Nanobody substitutions against the RuvC endonuclease

The target is the crossover junction endodeoxyribonuclease RuvC from candidate phyla bacteria: MIILGIDPGYDRCGFALLSKNISTSEFEVLDFGVITTNKNDIFQDRLCDLGNDISDIINKYSPTILAIEKMFWGANVNNAIRVAEARGVIEFLCRKSGCEIVEYAPTEIKSKLVGHGRAEKFQVQNVLQMRLGLQNIPQPDDAADALAIALLASEEMQN

The starting binder is a nanobody: QVQLQESGGGLVQAGGSLRLSCAASGNTSSIGVMGWYRQAPGKEREFVAGIYGDGTFYADSVKGRFTISRDNAKNTVYLQMNSLKPEDTAVYYCAAILKETGELYWGQGTQVTVSS

Backbone model:
């Protein structure tokens, strides 16, 4: 089972690939990082670049699950709309490739991974580092957030 | 610098119990998360259980059987292992991760052997 975790955005989109052996409950981090787009490009070209990078990930790793952070309302309506459009591209490509899609709220991620919903960022990162056996705090923050989403999905979709 | 000292390992029959201890010394105020890993012969080291503040978290293979706890006054973390199975046989390592740096420290390990 290969899970693609996504912390959505169009300037910066965190991604993580987590493989889980269902029989042993052992897992492996295959890749993680951040997709960035060129701020000098028009938004529609930035969406294409994002979509191309997501397609490359799908082709390379063949994920069966997309785990993605839920949208929440923000103060900047135009930014929220742009993020929703980026999420639409990601979900379309993953669903077209055959992924099941699961969504998590940020507070849900904290409460289920750390045991309480008021966890600070570094607490989540420390727990994530220990759970995944990482030598260092996962960096950058966007990629760490994507890893957390993928790990939560791997634990909830065991069946 | 953080130093970790495990104790409490040994030989136990299947279905039995053991309690592991990990005493931390040195710069203990910088520790964020503490926990346990284990390594069976010929296998990779795997996560077992961890504790951060009031939060505890476990590998699926030990949920319901193992309990992690801590004594802040002694800077010591405990792993209570109940209903032990032969597949729990491994060297158990205490680990600590520093809050802001993510620097990882290991103990020397303690052998747990569960006989059938």
């Amino acid at each position: 089972m290969i899970i693609l975790g996504i912390d959505p955005g169009y300037d910066r989109c965190g991604f993580a690939l987590l493989s889980k052996n269902i029989s042993t409950s052992e897992f492996e981090v295959l890749d993680f990082g951040v997709i960035t787009t060129n701020k000098n490009d028009i938004f529609q070209d930035r969406l294409c670049d994002l979509g191309n990078d997501i397609s490359d990930i799908i082709n390379k790793y063949s994920p069966t699950i997309l785990a993605i952070e839920k949208m929440f309302w923000g103060a900047n309506v135009n930014n929220a709309i742009r993020v929703a459009e980026a999420r639409g591209v990601i979900e379309f490509l993953c669903r077209k490739s055959g992924c099941e899609i699961v969504e998590y709220a940020p507070t849900e991620i904290k409460s289920k991974l750390v045991g309480h919903g008021r966890a600070e960022k570094f607490q989540v990162q420390n727990v994530l580092q220990m759970r995944l056996g990482l030598q260092n705090i996962p960096q950058p923050d966007d990629a760490a957030d994507a890893l957390a989403i993928a790990l939560l999905a791997s634990e909830e979709m065991q069946n | 610098q953080v130093q970790l000292q495990e104790s409490g390992g040994g030989l136990v029959q299947a279905g039995g119990s053991l309690r592991l201890s990990c005493a931390a010394s040195g710069n203990t105020s910088s520790i964020g998360v503490m926990g346990w890993y284990r390594q069976a012969p010929g296998k990779e080291r795997e996560f077992v259980a961890g504790i951060y503040g009031d939060g505890t978290f476990y590998a699926d293979s030990v949920k319901g059987r193992f309990t992690i706890s801590r004594d802040n006054a002694k800077n010591t973390v405990y792993l209570q292992m109940n209903s032990l199975k032969p597949e729990d046989t491994a060297v158990y390592y205490c680990a600590a991760i520093l809050k802001e740096t993510g620097e990882l420290y290991w103990g020397q390990g303690t052998q747990v052997t569960v006989s059938s």

The site centres on a target helix running from Phe122 to Arg131. Its Met130 is surrounded by the binder's Val33, Tyr37, Phe47, Phe57 and Ile97, while the binder's Tyr52 and Lys99 reach the Phe122 end. Numbering is sequential along each chain and follows no antibody scheme.

Nothing here has been made or tested: structures and outcomes alike are computed. Each candidate is built from and compared with the reference, the best design so far.

Does the Gly35Tyr candidate outperform the reference at binding?

Prediction: No, it underperforms badly. Gly35, in CDR1, only grazes the target's Met130, and with tyrosine there the model finds no reliable pose. The ring probably takes up space that the methionine needs.

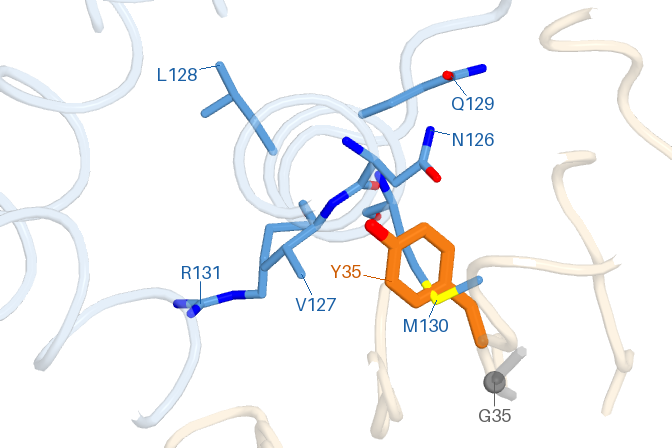
Gly35Tyr laid onto the reference pose near target residues Asn126 to Arg131, with the old side chain gray, the new one orange and the target's residues blue. Each close-up shows one of several predicted models, with close polar atoms joined by dashes; some don't hold up in repeat predictions, and the text doesn't count them.

Is Gly35Ala an upgrade?

Prediction: No, a large downgrade. Even a methyl group beside the target's Met130 leaves the binder without a convincing placement. This suggests a very tight fit, or a backbone shape that depends on glycine.

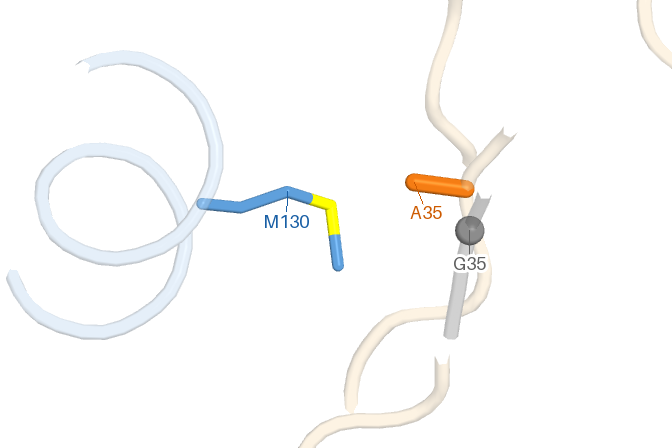
Gly35Ala beside the target's Met130.

May I ask whether Gly55His is bad news for binding?

Prediction: No, it's good news. Gly55, in CDR2, merely brushes the target's Val114. Histidine lies against the target's Leu113, Val114 and Gly115, where a helix gives way to a loop, and hydrogen-bonds to the Leu113 backbone. A flat, polar ring seems to suit this patch, although the binder's Asp60 loses a hydrogen bond to the target's Gln158. The reference now includes His55.

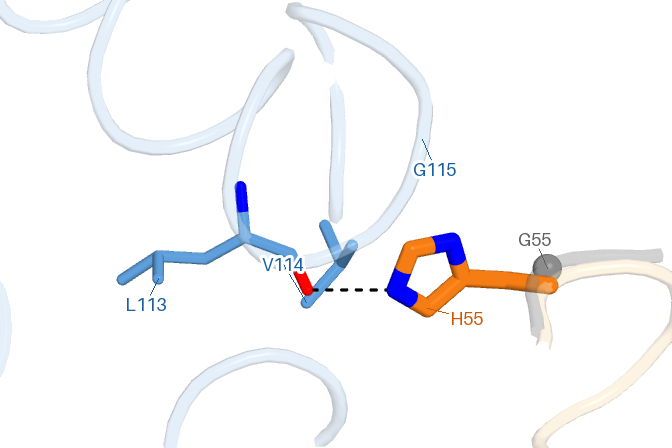
Gly55His with the target's Leu113, Val114 and Gly115.

Gly102Leu: good idea or bad idea for binding?

Prediction: Bad idea; binding drops sharply. Gly102, in CDR3, makes a backbone hydrogen bond to the target's Gln129, whereas the leucine candidate yields no trustworthy pose. A branched, greasy side chain may fit poorly beside the target's polar Asn126 and Gln129.

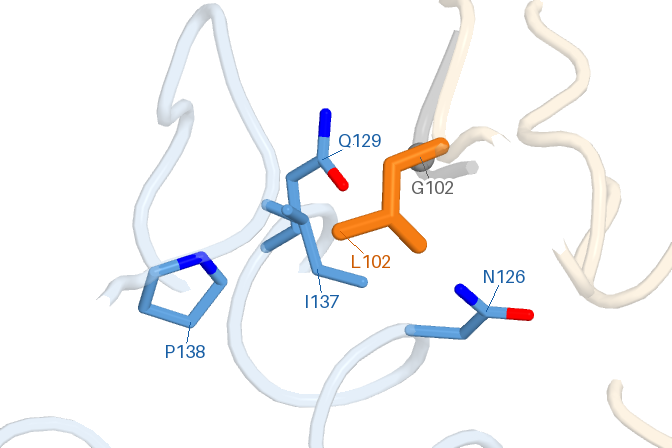
Gly102Leu laid onto the reference pose near the target's Asn126, Gln129, Ile137 and Pro138.

Is Leu104Gly expected to strengthen or weaken binding?

Prediction: It weakens it. Leu104, in CDR3, skims the target's Gln129, Leu134 and Gln135, and glycine keeps no consistent contact. The binder's Tyr52 also shifts from the target's Asn126 toward Val114 and Gln123. Since the lost contacts are light, the cost may come from a floppier CDR3.

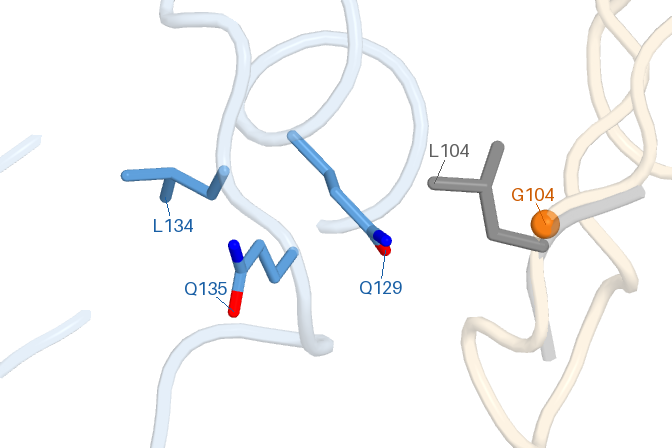
Leu104Gly with the target's Gln129, Leu134 and Gln135.

Could you tell me whether Phe57Glu improves affinity for the target?

Prediction: No, affinity drops steeply. Phe57, in CDR2, covers the target's Val127, Met130 and Arg131, and glutamate leaves the complex without a dependable pose. An acid might in principle pair with the arginine, but this largely nonpolar patch appears to need the ring's broad surface.

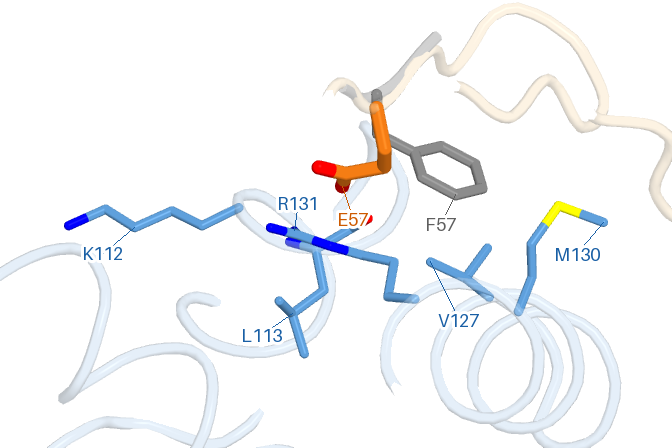
Phe57Glu laid onto the reference pose near the target's Lys112, Leu113, Val127, Met130 and Arg131.

Does His55Gln outperform the reference?

Prediction: No, it falls far behind. Histidine bonds to the target's Leu113 backbone and rests along Leu113 to Gly115; with glutamine, the binder's placement becomes uncertain. Glutamine can donate hydrogen bonds too, so the ring's shape and rigidity probably matter.

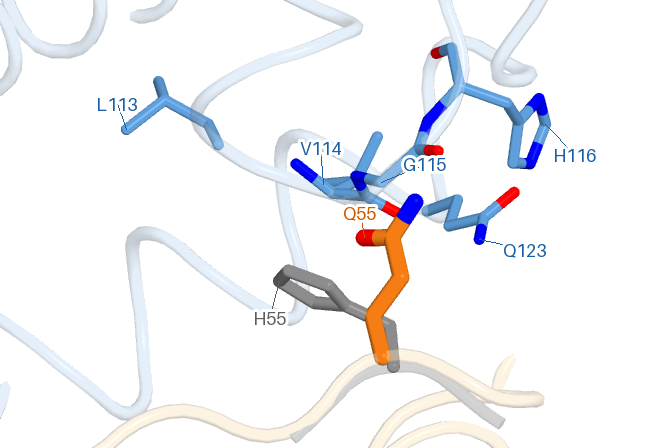
His55Gln laid onto the reference pose near target residues Leu113 to His116 and Gln123.

Is Val33Leu an upgrade?

Prediction: No, a downgrade. Val33, in CDR1, sits against the target's Asn126 and Met130, and leucine reaches Val127 as well. However, the binder's Tyr52 leaves Asn126 and Val127 for Val114 and Gln123, and its Leu98 loses a backbone hydrogen bond to Asn126. The longer side chain seems to gain contact at its neighbours' expense.

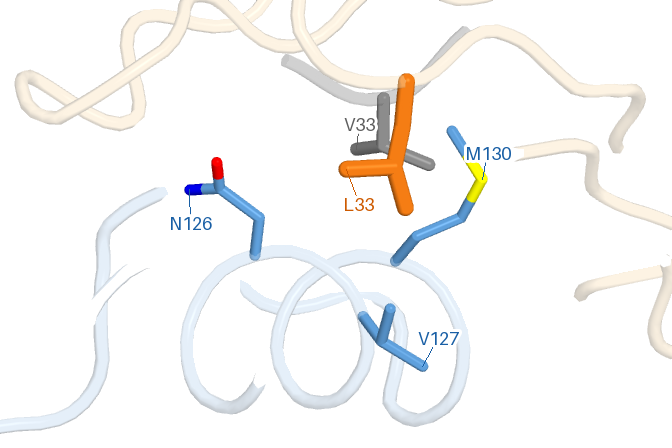
Val33Leu with the target's Asn126, Val127 and Met130.

If you don't mind my asking, is Gly32Lys bad news for binding?

Prediction: Yes, very bad news. Gly32, in CDR1, scarcely meets the target's Asn126, while lysine leans on Phe122. The binder's Lys99 loses its own hold on Phe122, its Tyr52 leaves Val127, and its Leu98 no longer bonds to Asn126. New contacts around the target's Met130 and Gly133 apparently cannot offset this rearrangement.

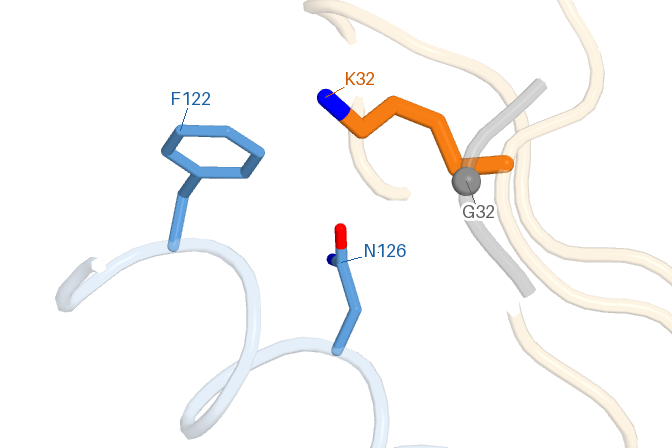
Gly32Lys with the target's Phe122 and Asn126.

Gly102His: good idea or bad idea?

Prediction: Good idea, affinity rises. Histidine keeps glycine's backbone hydrogen bond to the target's Gln129, adds hydrogen bonds to Gln125 and Asn126, and nestles against Phe122, Gln125 and Ile137. Unlike leucine, it can satisfy the helix's amide side chains while filling the space, which plausibly explains the difference. His102 joins His55 in the reference.

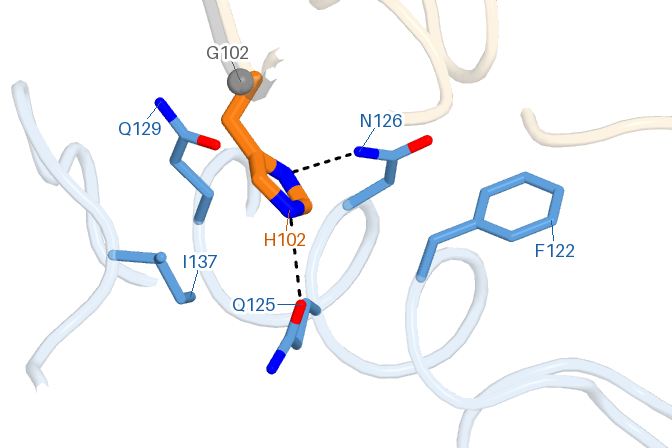
Gly102His with the target's Phe122, Gln125, Asn126, Gln129 and Ile137.

Is Tyr52Val expected to strengthen or weaken binding?

Prediction: It strengthens it. In the reference, this CDR2 tyrosine touches the target's Val114, Gln123 and Val127 and hydrogen-bonds to Gln123. Valine keeps only Val114 and Val127, and the binder's His55 stops pressing on the target's Leu113. These losses do not explain the gain, though a compact nonpolar group may sit more easily between the target's valines. Val52 is carried forward with both histidines.

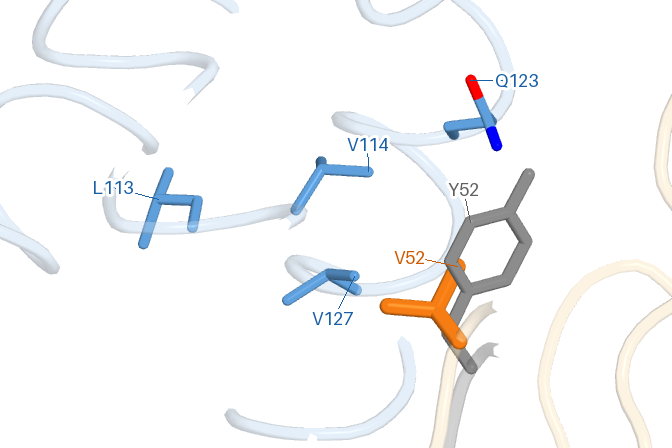
Tyr52Val with the target's Leu113, Val114, Gln123 and Val127.

Would you kindly tell me whether Gly50Arg improves affinity?

Prediction: No, affinity drops heavily. Gly50, in CDR2, lies at the edge of contact with the target's Met130, and no credible pose emerges with arginine. It would probably force bulk and charge into a close, nonpolar part of the interface, near the target's positively charged Arg131.

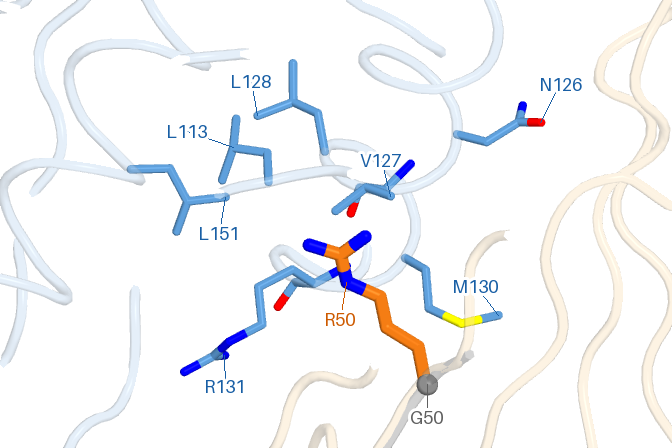
Gly50Arg laid onto the reference pose near the target's Leu113, Asn126 to Leu128, Met130, Arg131 and Leu151.

Does Leu104Val outperform the reference?

Prediction: No, they perform alike, and Leu104 stays. Leucine here just brushes the target's Leu134, and valine is equally peripheral beside Gln129 and Gln135. Together with the glycine result, this suggests that having a side chain matters more than its exact contacts.

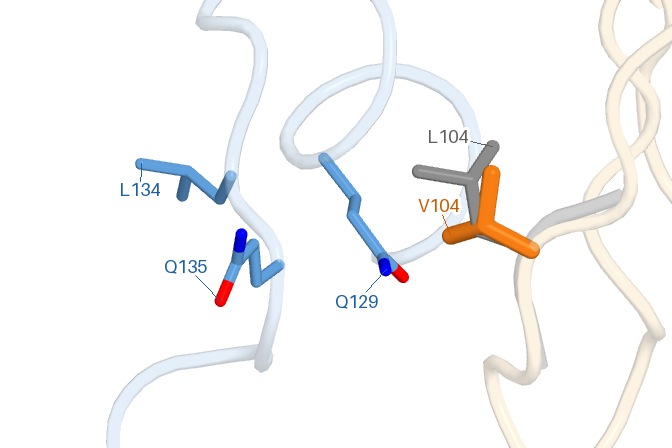
Leu104Val with the target's Gln129, Leu134 and Gln135.

Is Gly50Phe an upgrade?

Prediction: No, a severe downgrade. Where glycine hardly reaches the target's Met130, phenylalanine presses on Val127, Met130 and Arg131. But the binder's Phe47 loses Met130, and its His55 swaps the target's Leu113 backbone for that of Gly115 as a hydrogen-bond partner. The ring seems to wedge into an already occupied space.

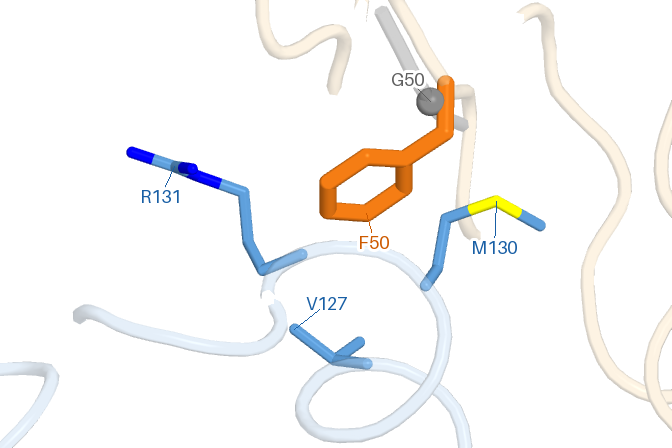
Gly50Phe with the target's Val127, Met130 and Arg131.

May I ask whether His55Arg is bad news for binding?

Prediction: Yes, it's bad news. Arginine preserves histidine's contact with the target's Val114 and Gly115 but lacks the hydrogen bond to the Leu113 backbone. As with glutamine, a flexible polar side chain appears unable to reproduce the ring's fit.

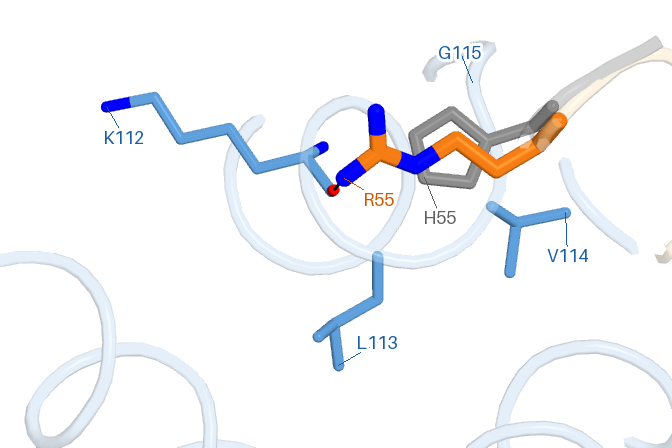
His55Arg with the target's Lys112, Leu113, Val114 and Gly115.

Gly50Ala: good idea or bad idea for binding?

Prediction: Bad idea; binding drops a long way. Alanine touches the target's Met130 as faintly as glycine does. The binder's Ala95 gains contact with that methionine, but its Phe57 loses it, and its Asp60 loses a salt bridge to the target's Lys20. Since arginine and phenylalanine also fare poorly, any side chain here may disturb how the binder sits.

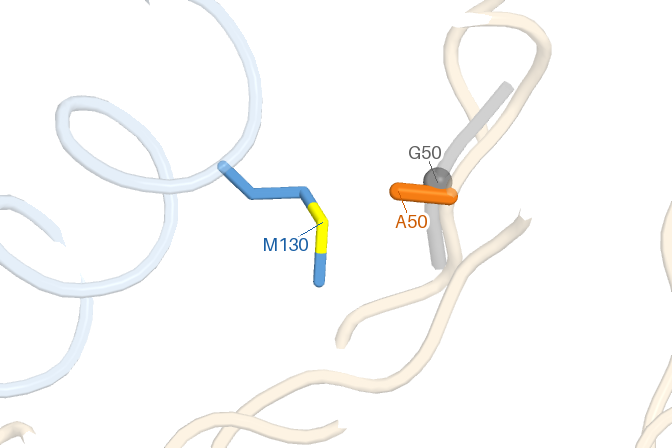
Gly50Ala beside the target's Met130.

The best design overall is Tyr52Val + Gly55His + Gly102His, which has a confidently modelled interface and is predicted to bind far better than the starting nanobody: QVQLQESGGGLVQAGGSLRLSCAASGNTSSIGVMGWYRQAPGKEREFVAGIVGDHTFYADSVKGRFTISRDNAKNTVYLQMNSLKPEDTAVYYCAAILKETHELYWGQGTQVTVSS

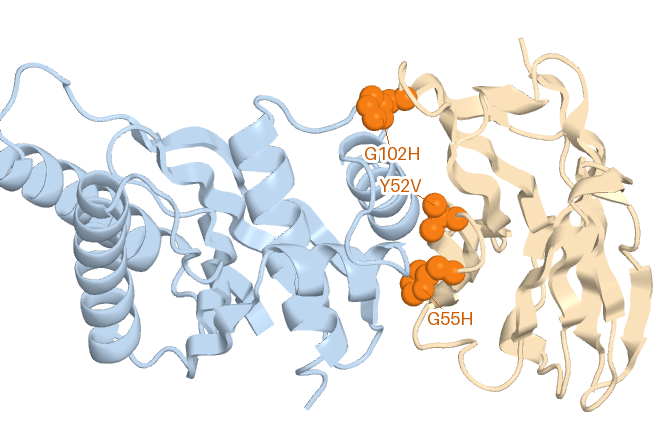
The final complex, with the target pale blue, the binder pale orange and the side chains that differ from the start as orange spheres.

What does this target want from a binder?

The predictions favor a nonpolar and aromatic cradle for the target's Met130, built from the binder's Val33, Tyr37, Phe47, Phe57 and Ile97, with glycine kept at binder positions 35 and 50. Compact valine is preferred to leucine at 33 and to tyrosine at 52. Around this core they favor histidine at 55, bonding to the target's Leu113 backbone, and at 102, bonding to the target's Gln125 and Asn126. Position 104 accepts leucine or valine. The binder's Tyr37, Asp60, Leu98 and Lys99 also hold the target's Met130 backbone, Lys20, Asn126 and Phe122, respectively, though none is varied here.

The predictions argue against even a methyl group at 35 or 50, lysine at 32, glutamine or arginine at 55, an acid at 57, leucine at 102 and glycine at 104. Added bulk is favored where it meets unused target surface with matching chemistry, and disfavored where it displaces neighbours already in contact.